Designing a minibinder for a bacterial GIY-YIG domain protein

The target is a bacterial protein containing a GIY-YIG domain, a fold commonly found in nucleases. Its sequence is: MFYTYVLLCDNGAYYKGFTNNLERHYQQHLNGNGAKYTAKHKPIKITYYETFKTEQEAVAREKYFKSGAGREWLKTQIDLLPCLPSGRSDRTA

The starting binder has 93 residues: GPLNLDNLTEEQIREIAEKAGPNSPDIDRFLEEFVEEAKKDPQKGVEVLRRLAELDDPAARFAGIQFASHLAVKFPSVREEALAVTREIQASQ

Here is the predicted structure of the unmutated complex.
């Protein structure tokens, strides 16, 4: 099982990635060992994720999340949780 | 060739699923063509999503998520229906 996920970081930005183990990889981000961006800008929560049976699907979906259309689509999913400010919150790491 | 969303056969639905697969070289062009054709009647686009979601096929489910995301962004009139199909597909995995 593969996951394409979005983290809300403490600077208000979103970090997008994929993994085969969501909980373990999220813990790596929290400990500063997941990515350079999230070591600088600590994740607050996993704000959205999708599951796929293949790595190829998860990678293709991550590419979509990083696109202009994907950012607009994620707003429809994340804005159902009104804890986020509007603006430049969709910065990709 | 012109994509027509009316009276699609089972074979045509499976062809749509293949063209929208994660490894398809033409996925961006095909998704644009699908959106343009759905502009005439967005509910026809939703019907395609539902038929993709009903196939017992991972590629068809992935195609359904991709099309649903594009419909939800482009056509507010069907956004809630497209989101519901996405949630149904995710729940079935």
């Amino acid at each position: 099982m593969f996951y394409t996920y979005v983290l809300l970081c403490d600077n208000g930005a979103y970090y997008k990635g994929f993994t085969n183990n969501l909980e373990r990889h999220y813990q790596q981000h929290l400990n500063g060992n997941g990515a350079k961006y999230t070591a600088k800008h600590k994740p607050i929560k996993i704000t959205y994720y999708e599951t796929f049976k293949t790595e190829q699907e998860a990678v293709a979906r991550e590419k979509y999340f990083k696109s202009g259309a994907g950012r607009e689509w994620l707003k429809t999913q994340i804005d159902l949780l009104p804890c986020l400010p509007s603006g430049r919150s969709d910065r990709t790491a | 060739g012109p994509l027509n969303l009316d009276n699609l056969t089972e074979e045509q639905i499976r062809e749509i699923a293949e063209k929208a697969g994660p490894n398809s070289p033409d996925i961006d062009r095909f998704l644009e063509e699908f959106v343009e054709e759905a502009k005439k009647d967005p509910q026809k686009g939703v019907e395609v999503l539902r038929r993709l979601a009903e196939l017992d096929d991972p590629a068809a489910r992935f195609a359904g998520i991709q099309f649903a995301s594009h419909l939800a962004v482009k056509f507010p009139s069907v956004r809630e229906e497209a989101l519901a199909v996405t949630r149904e597909i995710q729940a079935s995995q």

The target's site spans strand residues Y48 to F52, a helical stretch from Q56 to Y64, and another from A69 to Q77. All structures and binding effects here come from prediction, with no laboratory measurement behind them. Each round mutates the baseline, the best design so far. Numbered positions belong to the binder, and names such as W73 to the target.

What follows from mutating P to S at position 22, S to H at 69 and V to L at 73? The loop proline rests on E57, while on helix 4 the serine hydrogen-bonds to R61 and W73 and the valine lies against E72 and W73. Computed binding goes down, and no reliable complex emerges. Two larger side chains may crowd W73, though the lost proline could also matter.

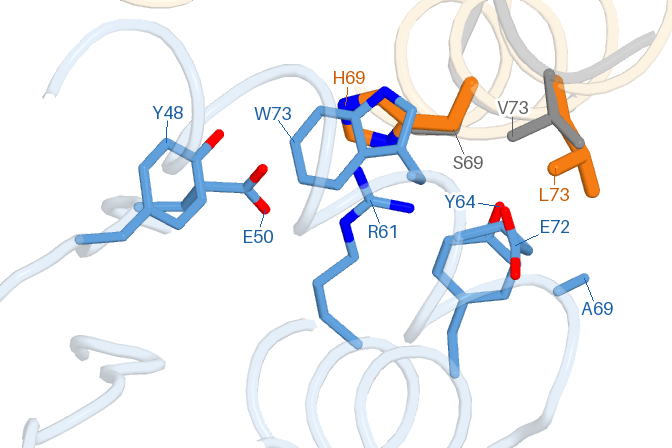
S to H at 69 and V to L at 73, overlaid on the baseline near R61, Y64, E72 and W73, with old side chains gray, new ones orange and target residues blue. The close-ups each come from a single predicted structure, whose polar contacts are dashed; the text goes by what most predictions agree on, which may be fewer bonds.

How about S to W at position 69 and V to R at 73, the same two neighbors of W73? This pair is expected to reduce affinity. The binder's placement becomes uncertain, perhaps because the added bulk is hard to accommodate.

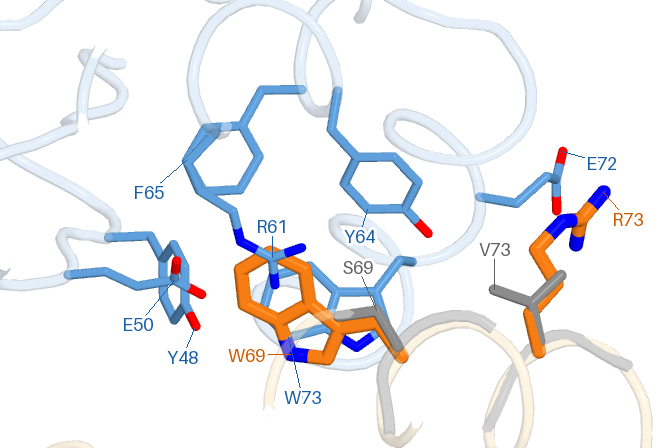
S to W at 69 and V to R at 73, overlaid near R61, Y64, E72 and W73.

Consider S to N at position 24, I to R at 27 and P to S at 58. Only the proline, on helix 4, reaches the target, grazing E57. What happens? The predicted effect is strongly positive, and all three mutations enter the baseline. The new serine packs on K53 and hydrogen-bonds to E57, which proline cannot do with its side chain. The arginine brushes A60 and the asparagine makes no lasting contact. Position 23 also gains a hydrogen bond to Q56, and 65 reaches F52. The serine is a plausible contributor, but its share cannot be separated.

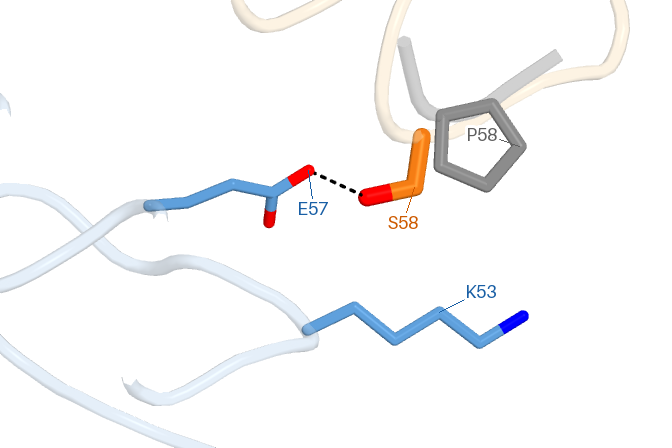
P to S at 58, with K53 and E57.

What of P to N at position 22, A to L at 59 and L to E at 83? The proline now sits on Q56 and E57, the alanine skims E57, and the leucine, on helix 5, lightly meets W73, T76 and Q77. Computed binding falls sharply, with no dependable pose. A looser loop or a charge beside W73 could be responsible.

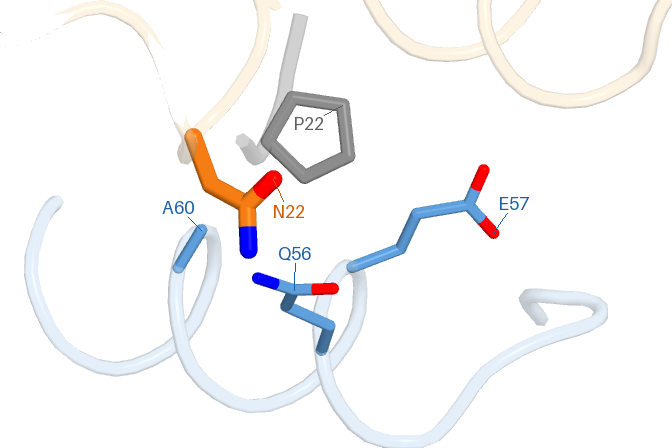
P to N at 22, overlaid near Q56, E57 and A60.

Position 58 contacts K53 and E57, and position 65 packs on F52 and R61. What do S to N at 58 and I to V at 65 do? Although chemically modest, they are predicted to diminish binding greatly. No trustworthy arrangement remains to show which is at fault.

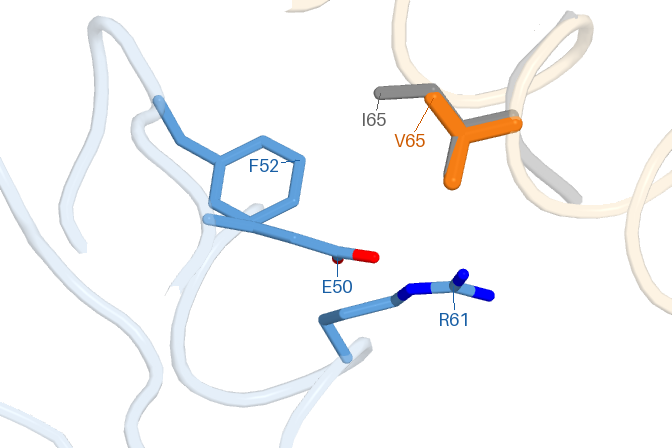
I to V at 65, overlaid near E50, F52 and R61.

Suppose the mutations are E to R at position 36, which has no steady target contact, and I to T at 65, beside F52 and R61. How does the design fare? The predicted effect is negative. The arginine stays clear of the target, the threonine only grazes E50 and R61, and the hydrogen bond from position 23 to Q56 disappears. Thinner packing may contribute, but the charge reversal is not ruled out.

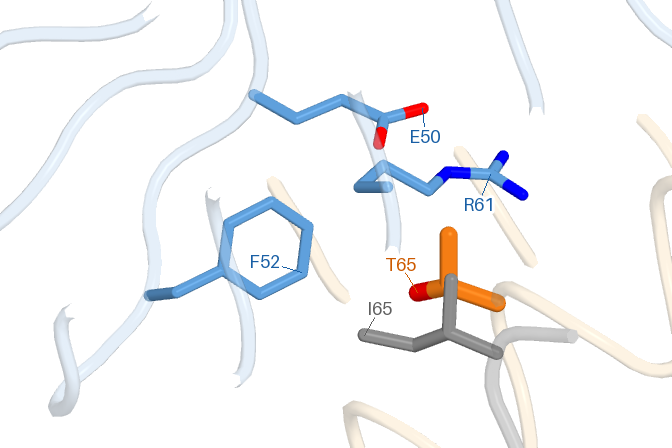
I to T at 65, with E50, F52 and R61.

What comes of P to A at position 22, S to A at 69 and R to E at 87? The proline lies on Q56 and E57, the serine bonds to R61 and W73, and the arginine has no regular partner. Computed binding drops steeply, and the complex cannot be placed with confidence. Alanine lacks both proline's rigidity and serine's hydroxyl, and either loss could count.

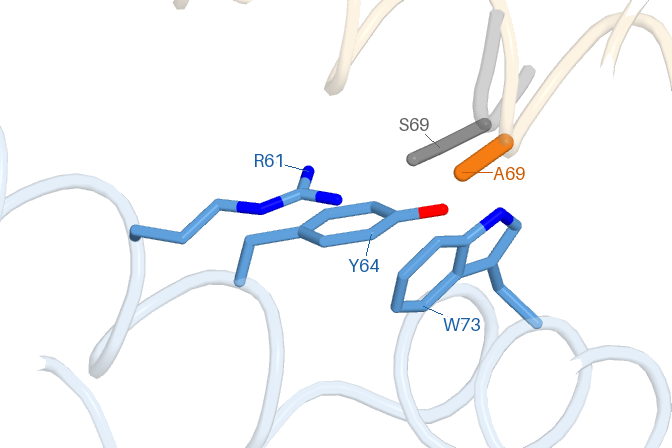
S to A at 69, overlaid near R61, Y64 and W73.

Position 23 hydrogen-bonds to Q56, 59 skims E57, and 83 lightly touches W73, T76 and Q77. What is the effect of N to V at 23, A to M at 59 and L to I at 83? They are expected to reduce affinity substantially, and the pose is unresolved. Valine's side chain cannot keep the bond to Q56, although methionine's bulk is another suspect.

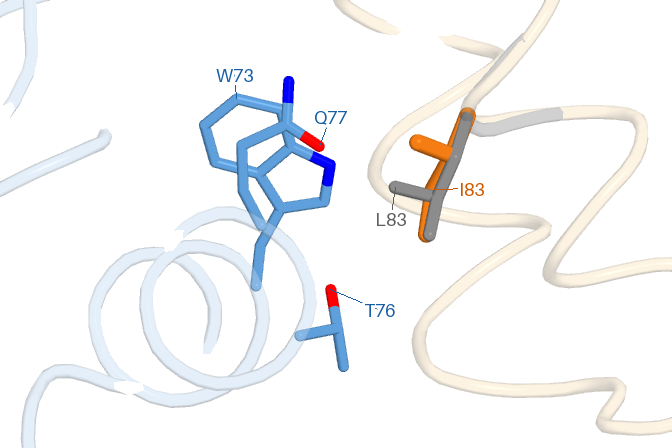
L to I at 83, overlaid near W73, T76 and Q77.

On helix 5, position 83 makes glancing contact with W73, T76 and Q77, as 86 does with Y48 and W73. What about L to H at 83 and T to H at 86? The pair is predicted to boost binding greatly and joins the baseline. Both histidines pack on W73, with 83 hydrogen-bonding to T76 and 86 to E50. A flat, polar ring seems well suited to a tryptophan flanked by polar residues. The gain comes even though position 23 loses its bond to Q56 and 58 loosens from K53 and E57.

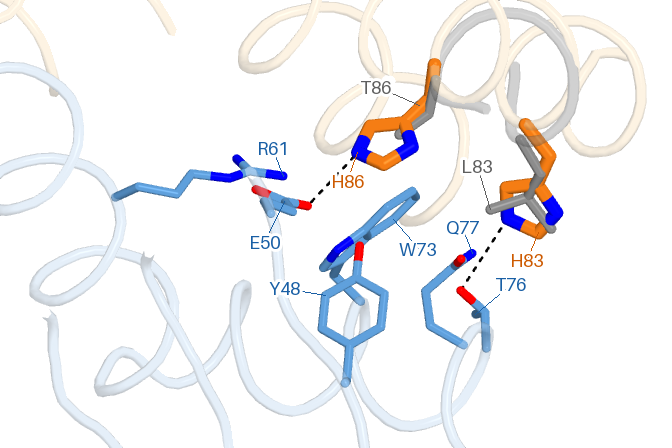
L to H at 83 and T to H at 86, with Y48, E50, R61, W73, T76 and Q77.

What results from I to R at position 65, which packs on F52 and R61, together with Q to N at 93, the terminal residue bonded to the backbone of T51? The predicted effect is strongly negative, with no credible pose. Arginine would bring positive charge next to R61, and asparagine may be too short to reach T51.

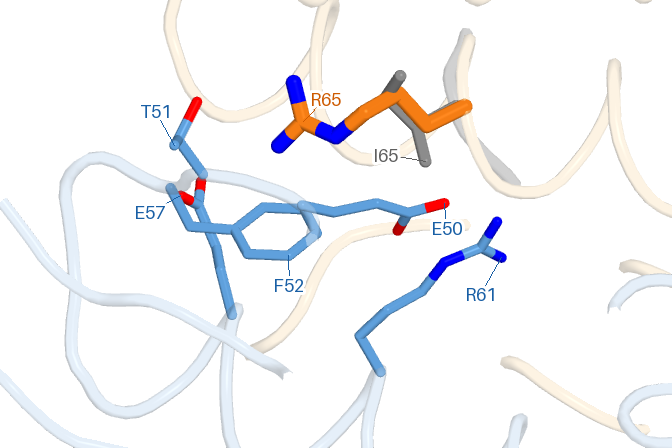
I to R at 65, overlaid near E50, T51, F52, E57 and R61.

Take L to S at position 31, G to A at 64 and I to T at 65, of which only the isoleucine engages the target, at F52 and R61. Where does that leave the design? Computed binding is about the same, and the baseline stays. Threonine keeps both contacts this time, while 31 and 64 remain uninvolved. Position 58 regains K53 and E57, and 62 adds A60. A smaller branched residue at 65 thus appears tolerable in some settings.

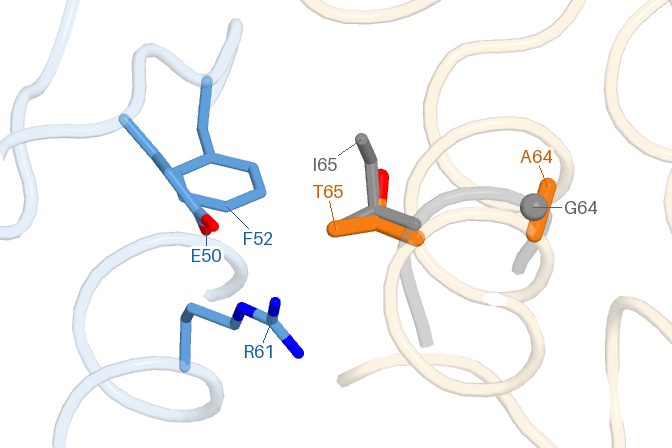
I to T at 65 and G to A at 64, with E50, F52 and R61.

Position 58 now just brushes K53 and E57, while 69 bonds to R61 and nestles against Y64 and W73. What do S to R at 58 and S to F at 69 bring? They are predicted to diminish binding severely, and the docking is uncertain. Phenylalanine cannot offer R61 a hydrogen bond, and arginine may be repelled by K53.

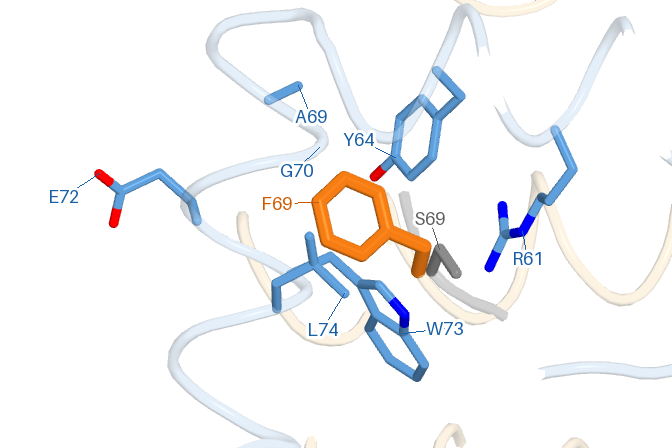
S to F at 69, overlaid near R61, Y64, E72 and W73.

How do N to R at position 23, V to A at 73 and Q to N at 90 perform? The asparagine grazes Q56, the valine covers E72 and W73, and the glutamine packs on E50 and bonds to the backbone of T51. Computed binding goes far down. Arginine packs on Q56 and position 79 reaches T76, but alanine loses E72 and the new asparagine lets go altogether. Positions 72 and 83 also leave W73, and 65 leaves F52. The two shortened side chains probably fail to span their gaps.

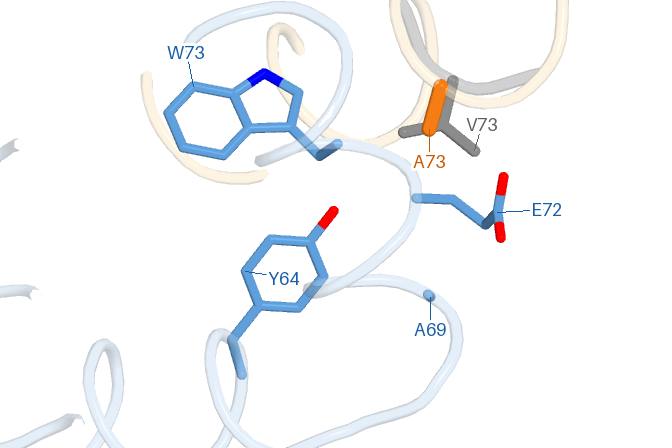
V to A at 73, with Y64, A69, E72 and W73.

On helix 4, position 62 lies against F52 and E57, and 70 against Y64. What follows from F to V at 62 and H to M at 70? The mutations are expected to reduce affinity. Both keep their partners and position 66 gains Y64, yet 65 slips off F52 and R61, and 83 loses its bond to T76. The rings may help seat the helix for its neighbors.

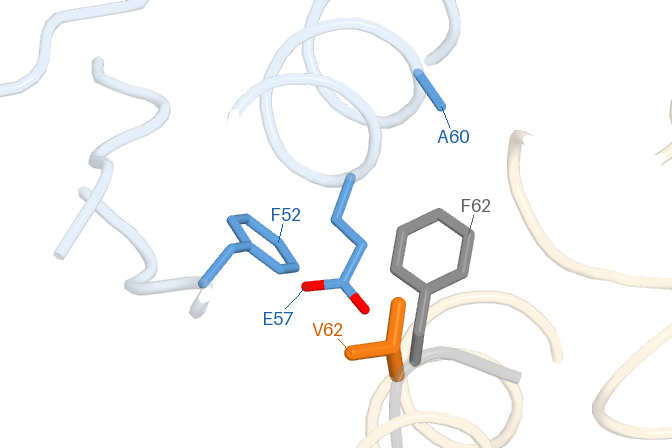
F to V at 62, with F52, E57 and A60.

What about L to I at position 3 and T to S at 9, loop residues with no steady target contact? The predicted effect is essentially neutral, and neither is kept. The replacements also stay off the interface, as might be expected for conservative changes there.

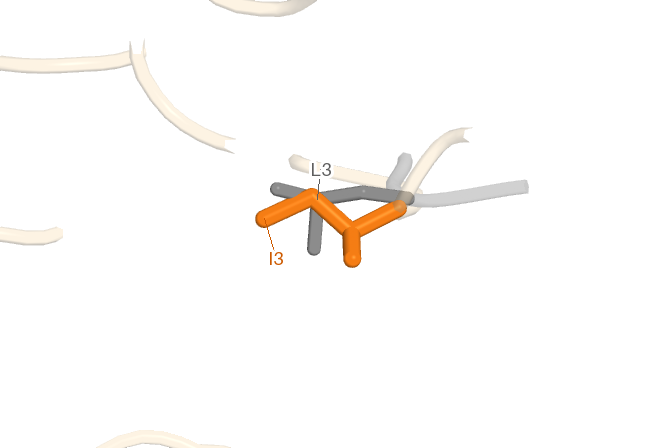
L to I at 3, with no target residue close enough to draw.

What happens with G to A at position 64, S to H at 69 and H to D at 83? The glycine has no lasting partner, the serine meets R61, Y64 and W73, and the histidine packs on W73 and bonds to T76. Computed binding goes down markedly. Alanine stays uninvolved and the new histidine keeps the serine's partners, but aspartate trades W73 and T76 for a bond to Q77. Despite gains by 62 at A60 and 93 at T51, position 65 loses F52 and R61, and 72 loses W73. Losing the ring at 83 or displacing helix 4 could explain this.

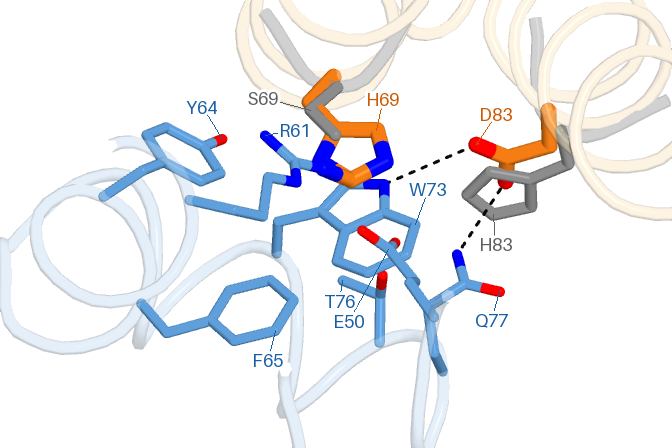
S to H at 69 and H to D at 83, with E50, R61, Y64, W73, T76 and Q77.

The best design comes from round nine and has far stronger predicted binding than the start. It carries S to N at 24, I to R at 27, P to S at 58, L to H at 83 and T to H at 86: GPLNLDNLTEEQIREIAEKAGPNNPDRDRFLEEFVEEAKKDPQKGVEVLRRLAELDDSAARFAGIQFASHLAVKFPSVREEAHAVHREIQASQ

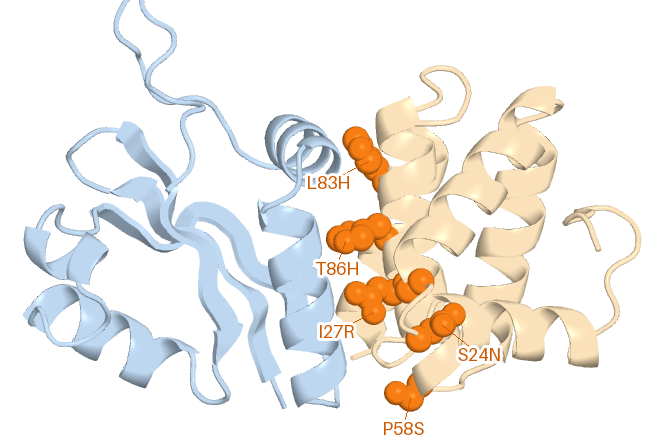
The final complex, with the target pale blue, the binder pale orange and the mutated side chains as orange spheres.

The predictions favor a binder that surrounds the target's W73, using alanine at 72, valine at 73 and histidines at 83 and 86 that also hydrogen-bond to T76 and E50. Along helix 4, they favor rings at 62 and 70 against F52 and Y64, an uncharged branched residue at 65, and glutamine at 66 and serine at 69 as partners for R61. At the edges, proline at 22 covers Q56 and E57, serine at 58 sits near E57, aspartate at 28 pairs with K63, and glutamines at 90 and 93 reach the backbone of T51.

The changes to avoid, each seen only alongside other mutations, are replacing the serine at 69 or the proline at 22, resizing 73, enlarging 58 or 59, shortening 90, and placing arginine at 65 or an acidic residue at 83.